# A minibinder at the surface of SoxS

The target was the regulatory protein SoxS from Rhodobacterales: MVKLRSLVLGIALATGFMTAPARAELHLVMFEQDGCHYCIKWDNEIGPIYSKTAEGRTAPLKKVNLRKDWKSEITLTKGRPAFTPTFVLIRDGVEQARLEGYPGEDFFWGLIAKMIEKEPEWQAQLAENDSQSGG

The starting design was a minibinder of 92 residues: DESLLRELRNAGKATRISLPGVTLAFAVDEKEKKMYIFALPEEEIEEEEEEEATLEDFSEAVREFLKDVFGPYFEKHEVIFYIVKDVSEEQQ

Modelled complex:
Amino acid sequence: MVKLRSLVLGIALATGFMTAPARAELHLVMFEQDGCHYCIKWDNEIGPIYSKTAEGRTAPLKKVNLRKDWKSEITLTKGRPAFTPTFVLIRDGVEQARLEGYPGEDFFWGLIAKMIEKEPEWQAQLAENDSQSGG
Amino acid sequence: DESLLRELRNAGKATRISLPGVTLAFAVDEKEKKMYIFALPEEEIEEEEEEEATLEDFSEAVREFLKDVFGPYFEKHEVIFYIVKDVSEEQQ
């Protein structure tokens, strides 16, 4: 009979079990619907450039029409969006944060950056952008 | 005031961001150069005996967050900040 020597062994097993290094897929899911004026405004002001930004490379955009079938693999911890546009940061299918509404260009970028700043992909993106200046 | 936020949201002028521990709602009145910010803490603070100090700390953290993100904007707009408390406002 081997006595349980330490919480360290249990912690190590749990940590290895719970923190398996997933290649997390980070996306910004834009819930939209037909006739949505602020969705159109976003499409005109942000849409053409989003993928070219650090934010867009870190969290590539996916559009979902709220009124049509969309993948059920997404877990929305704050519930189904009540209106459009709603932007949900999704990591491995699970909601991390959301922005309900489109507040215009000036606010959008700052708010999106705040949503993604804790994600490892964001830190990796910043390191790439700063590589030429060194540390 | 939630009724003001509802009116601005219906007009498409309000935005809501949900982060861990807090929900922020804000709207901009470009005519009057005002920005309204409503902060809803997601945790009850009744457990802490110093409710006023906790709300002051929360308010300060939210303002620093917004300054960090929108610093130049604050120089051009009056910012009106509200903390929305729980059911106590429902005594009517």

The site on SoxS comprised a strand from Gln96 to Glu100, a loop from Gly101 to Pro103, and a helical face bearing Phe107, Gly110, Leu111, Lys114 and Met115. The target's Tyr38, Lys78 and Phe83 completed it.

All structures and outcomes came from comparing computer predictions, and none was measured. Each set of edits was made on the best design so far, called the working design, and judged against it.

## The first strand and second helix

Ser18Thr/Lys67Arg left the ranking essentially unchanged. The edits added a methyl group in the binder's first strand and exchanged one positive side chain for another in its second helix. Neither this design nor the starting one could be placed reliably on SoxS, so no contacts could be compared, and the starting sequence was kept.

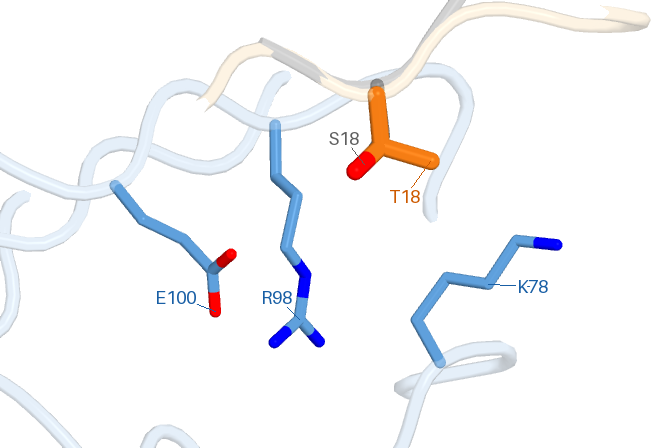
Ser18Thr is shown with target Lys78, Arg98 and Glu100, the old side chain in gray, the new in orange and target residues in blue. Here and below, any dashes link polar atoms that lie close in one sampled model; the text follows the consensus of the predictions, so the two can differ.

Glu42Pro/Tyr73Thr was favored by the calculation and became the working design. The binder now had a defined position, with Thr73 of its second helix against target Phe107, while its loop residue Pro42 made no consistent contact. A smaller side chain at 73 may have let the helix approach, or proline may have stiffened the loop, but the two effects were not separated.

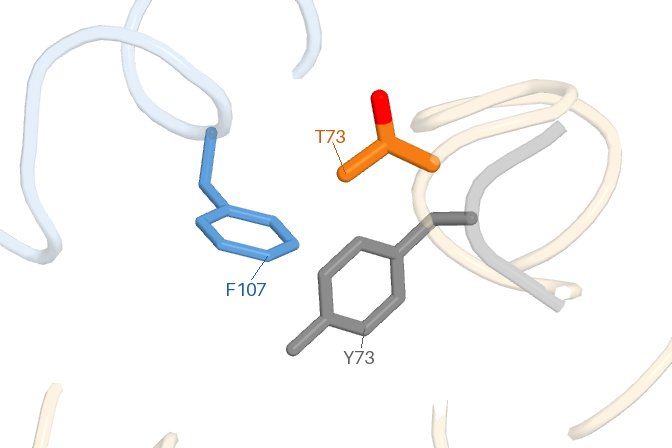
Tyr73Thr is shown beside target Phe107.

Phe70Leu/Gln91Asn was predicted to be tolerated, without gain, and was not retained. Leucine lay against target Phe107 and Leu111 as phenylalanine had, suggesting that this hydrophobic contact did not require a ring. Binder position 91 stayed out of the interface, and the salt bridge from binder Asp68 to target Lys114 disappeared at no evident net cost.

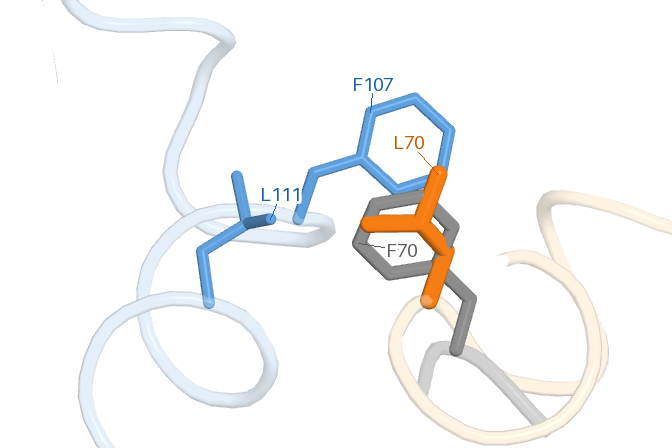
Phe70Leu is shown with target Phe107 and Leu111.

Ala14Glu/Leu19Phe/Asp68Glu ranked far worse and was discarded. Beforehand, binder Ala14 had grazed target Glu100 and Gly101, Leu19 had rested on target Met115, and Asp68 had paired with target Lys114. Afterward, no reliable placement remained. Repulsion between glutamates or crowding by the new ring was plausible, though no single edit could be blamed.

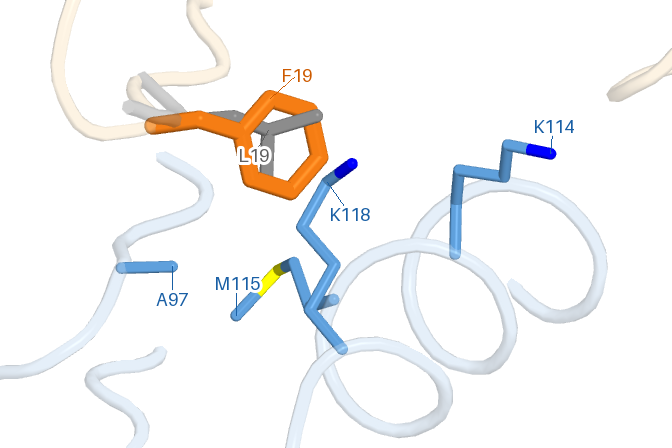
Leu19Phe is shown among target Ala97, Lys114, Met115 and Lys118.

With Ser18Thr/Phe70Leu, predicted affinity held about level, and the working design stood. Like serine, binder Thr18 touched target Lys78 and formed a main-chain hydrogen bond with target Arg98, a bond that uses neither side chain. Binder Leu70 again preserved the contacts with target Phe107 and Leu111.

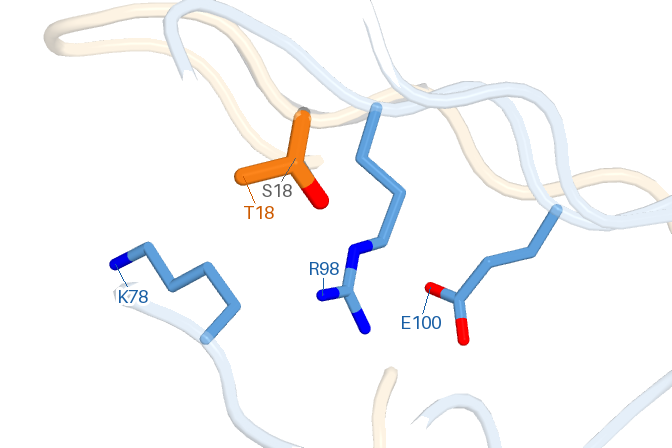
Ser18Thr appears alongside target Lys78, Arg98 and Glu100.

Arg9Met/Ser18Thr/Leu19Ile greatly increased predicted affinity, and all three edits were carried forward. In the binder's first helix, Met9 kept arginine's contact with target Phe83 and also reached target Glu100. Binder Ile19 met target Ala97 and Lys114 as well as Met115, while Thr18 kept its backbone bond but left target Lys78. Beta-branched residues such as isoleucine and threonine suit strands, which may have helped. Since Ser18Thr had appeared in two neutral designs, the gain more likely came from position 9, position 19 or both.

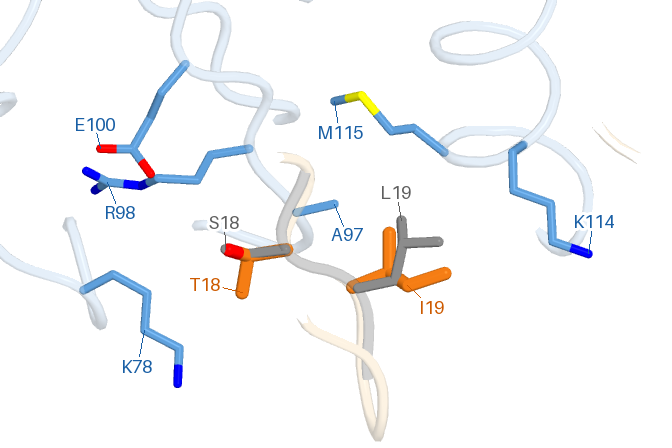
Leu19Ile and Ser18Thr are shown with target Lys78, Ala97, Arg98, Glu100, Lys114 and Met115.

## The strands and their flanking residues

The calculation strongly disfavored Arg16Val/Val28Leu, which was dropped. Binder Val16 still lay against target Glu100 and bonded to its backbone, but could not replace arginine's salt bridge. In the binder's second strand, Leu28 stayed on target Phe107, although binder Met35 lost its contact with that ring. The missing charge pair was a likely cause, with the longer side chain at 28 another candidate.

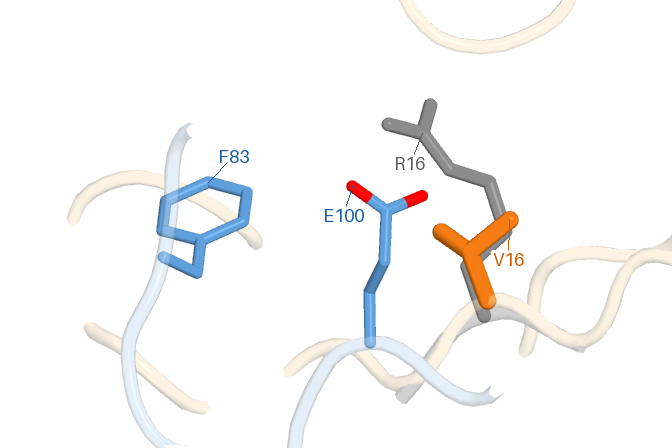
Arg16Val is shown with target Phe83 and Glu100.

Ala11Gln ranked about the same and was not adopted. Either residue at this position in the binder's first helix only brushed target Tyr38, so the longer polar side chain apparently found nothing more to engage.

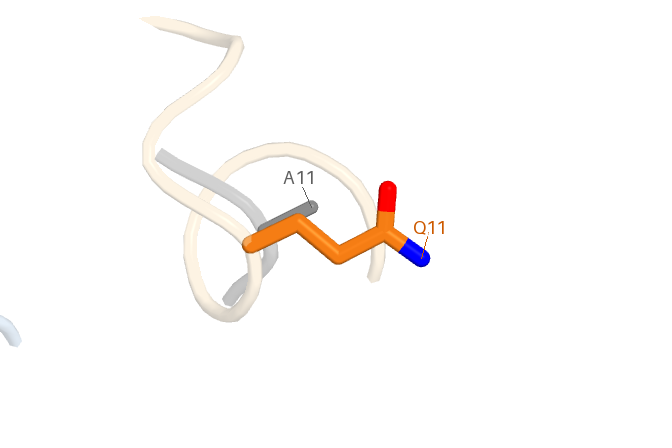
Ala11Gln is shown with no target residue near enough to draw.

Gly12Val/Ala14Tyr was predicted to be highly damaging and was set aside. In this binder loop, position 12 lost its faint contacts with target Tyr38 and Tyr102, and Tyr14, despite its size, merely skimmed target Glu100. Binder Lys13 came against target Tyr38, while Met9 parted from target Glu100. The bulkier residues may have reshaped the loop, since glycine allows backbone angles that valine resists.

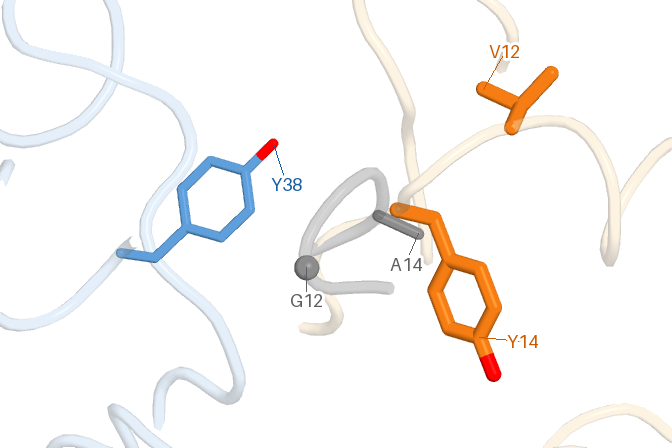
Ala14Tyr and Gly12Val are shown with target Tyr38.

Thr15Asn/Arg16His sharply decreased predicted affinity and was not kept. Binder Asn15 gained a hydrogen bond to the backbone of target Tyr102 and stayed on Pro103, but gave up threonine's contact with target Leu99. Binder His16 kept the backbone pairing with target Glu100, yet offered a hydrogen bond in place of the salt bridge and packing. Binder Ile17 also left target Met115. The new polar bonds seemed poor compensation for these losses.

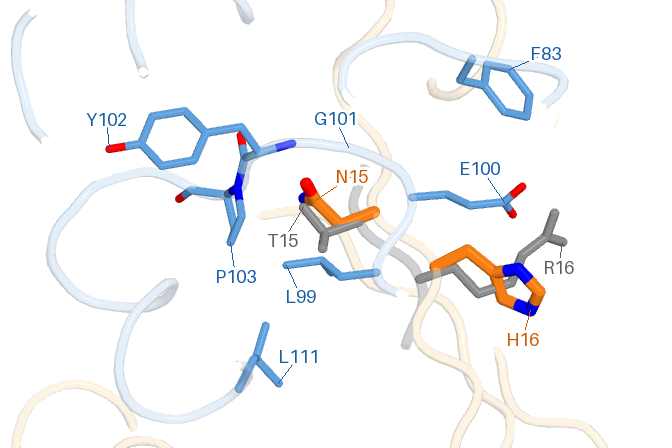
Thr15Asn and Arg16His are shown with target Phe83, Leu99 through Pro103, and Leu111.

Glu30Trp ranked worse, leaving the working design in place. The indole settled against target Phe107, which the glutamate of this binder loop had scarcely reached, while binder Ile19 lost touch with target Lys114. These contacts did not clearly explain the decline, but added aromatic packing was evidently no guarantee of improvement.

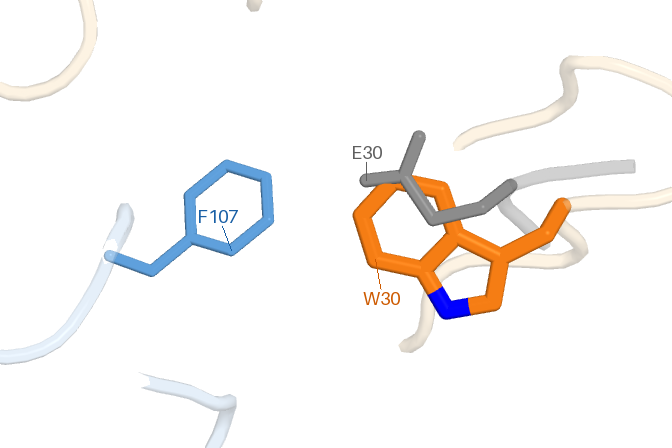
Glu30Trp is shown beside target Phe107.

## Around the target's helical face

Phe74Met was predicted to be highly advantageous and entered the working design. Neither side chain at this position in the second helix made lasting contact with SoxS, so the effect was probably indirect. Binder Ile17 now reached target Leu99, Phe65 met target Leu111, and the backbone of Pro42 formed a hydrogen bond with target Lys78. Binder Asp68 also no longer sat near the like charge of target Glu117. Flexible methionine may have let the binder settle differently, outweighing the lost contacts of Ile19 with target Lys114 and Met35 with target Phe107.

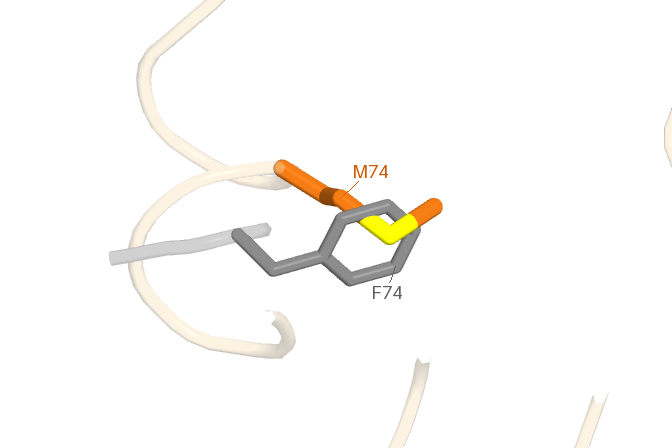
Phe74Met is shown with the old binder laid onto the new pose and no target residue close enough to draw.

Val28Lys/Glu44Trp/Phe65Tyr ranked far worse and was rejected. Binder Lys28 remained on target Phe107, bringing a charge to a hydrophobic patch. Binder Tyr65 kept target Lys114 but lost Leu111, and Trp44 lacked glutamate's slight contact with target Lys78. The recently gained contacts of binder Ile17 and Pro42 vanished too. Added polarity at the helical face could have been responsible, as could a disturbed loop.

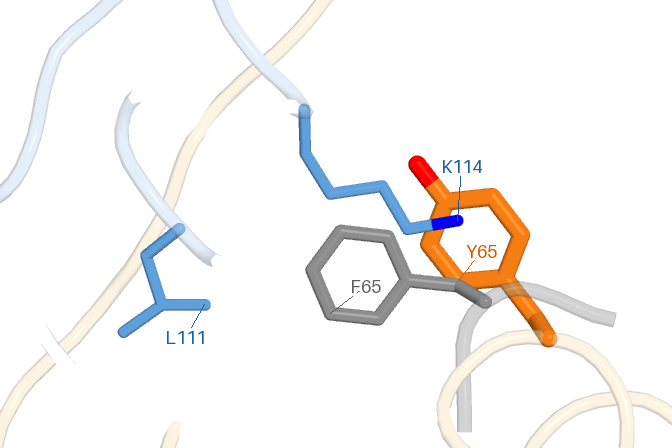
Phe65Tyr is shown with target Leu111 and Lys114.

## Along the target's strand and adjoining loop

Predicted affinity fell steeply with Thr15Lys/Phe26Gln, and neither edit was kept. Binder Thr15 had covered target Leu99 and Pro103, while Phe26 had spanned target Pro103, Phe107 and Leu111. The edited binder had no dependable position, consistent with a poor match between two long polar side chains and this nonpolar surface.

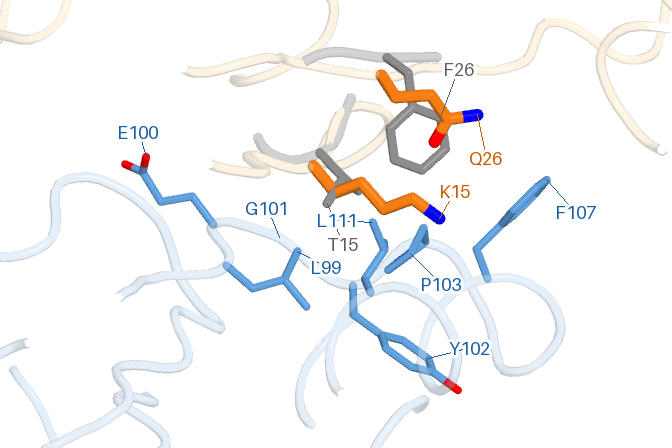
Thr15Lys and Phe26Gln are laid onto the earlier design's pose, with target Leu99 through Pro103, Phe107 and Leu111.

Met9Glu/Thr15Gln/Thr18Asp was heavily disfavored by the calculation and went no further. Again the binder could not be positioned with confidence. Glu9 put a negative charge where methionine had touched target Phe83 and Glu100, and Gln15 lengthened the residue facing target Leu99 and Pro103. Aspartate, a poor strand former, may also have weakened the pairing of binder position 18 with target Arg98. The share of each remained unknown.

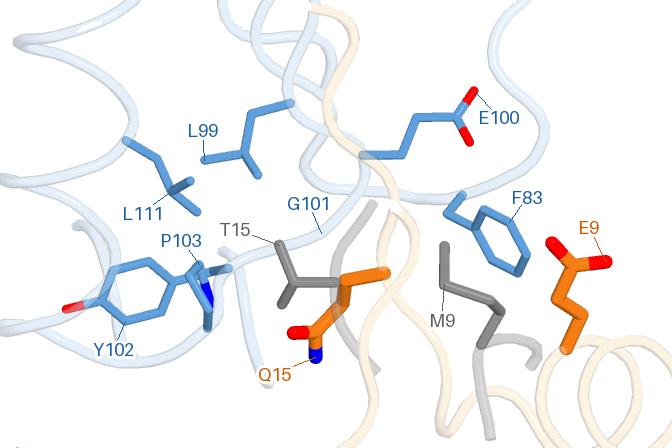
Thr15Gln and Met9Glu are shown with target Phe83, Leu99 through Pro103, and Leu111.

Thr15Asn/Glu44Asp/Phe70Leu ranked far below the working design and was abandoned. Binder Asn15 touched target Gly101 and Pro103 and again bonded to the Tyr102 backbone, but both it and Ile17 lost target Leu99. Binder Asp44 and Pro42 disengaged from target Lys78. Leu70 stayed on target Phe107 and had been tolerated before, making the other two edits likelier causes.

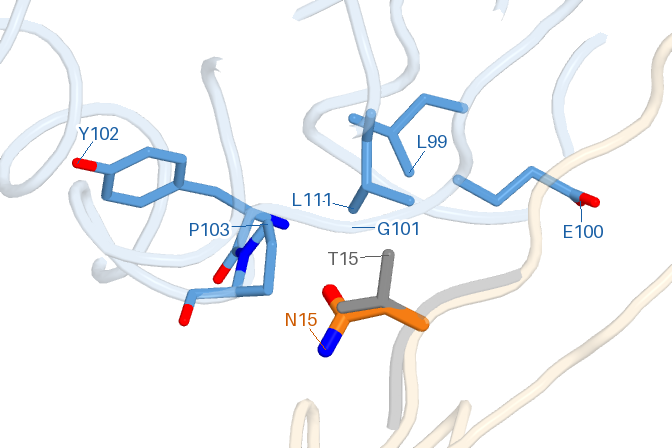
Thr15Asn is shown with target Leu99 through Pro103 and Leu111.

Gly12Met caused a large decrease in predicted affinity, so glycine was retained. Its light contact with target Tyr38 disappeared, binder Met9 left target Phe83 and Glu100, and Ile17 left target Leu99, although Val69 gained target Gly110. This lone edit supported the inference that the loop needed glycine's small size or backbone freedom to position its neighbors.

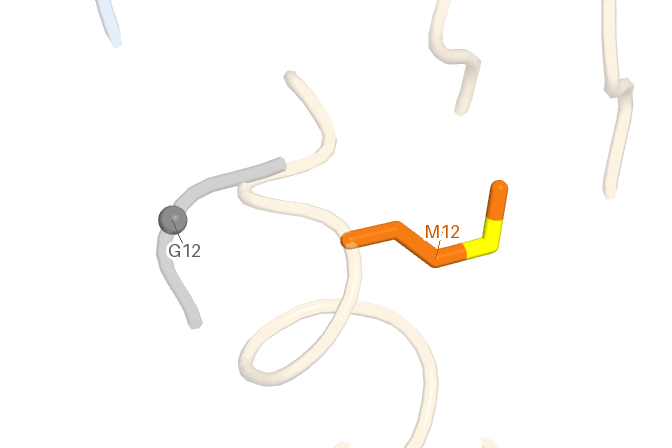
Gly12Met is shown with the old binder superposed on the new pose and no target residue within drawing range.

## The assembled interface

The best design carried Arg9Met/Ser18Thr/Leu19Ile/Glu42Pro/Tyr73Thr/Phe74Met. It ranked far better than the start, and its interface was predicted with confidence.

Its sequence was: DESLLRELMNAGKATRITIPGVTLAFAVDEKEKKMYIFALPPEEIEEEEEEEATLEDFSEAVREFLKDVFGPTMEKHEVIFYIVKDVSEEQQ

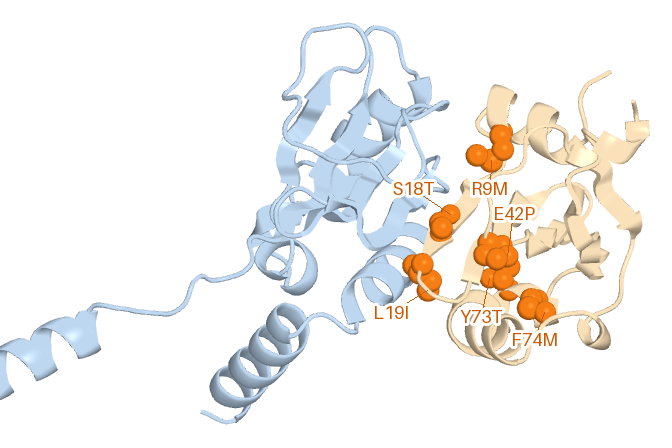
The whole final complex is shown with the target in pale blue, the binder in pale orange and side chains that differ from the start as orange spheres.

Against SoxS, the predictions favored a binder strand paired through the backbones of positions 16 and 18 with target Glu100 and Arg98. Arg16 added a salt bridge to Glu100, while the beta-branched Thr15, Ile17 and Ile19 together covered target Leu99, Pro103, Leu111 and Met115.

They also favored largely nonpolar cover for target Phe107 and Leu111, supplied by binder Phe26, Val28, Phe65, Val69, Phe70 and the small Thr73, with leucine tolerated at 70 in earlier designs. Around this core, binder Asp68 paired with target Lys114, Met9 lay on target Phe83 and Glu100, and the Pro42 backbone bonded to target Lys78. Glycine at binder position 12 and methionine at 74 were preferred despite little or no direct contact.

The calculations argued against larger residues at binder position 12 and tryptophan at 30. With less certainty, because the edits came in groups, they also disfavored removing the charge at 16, placing longer polar residues at 15, and introducing charged or polar groups at 26, 28 or 65.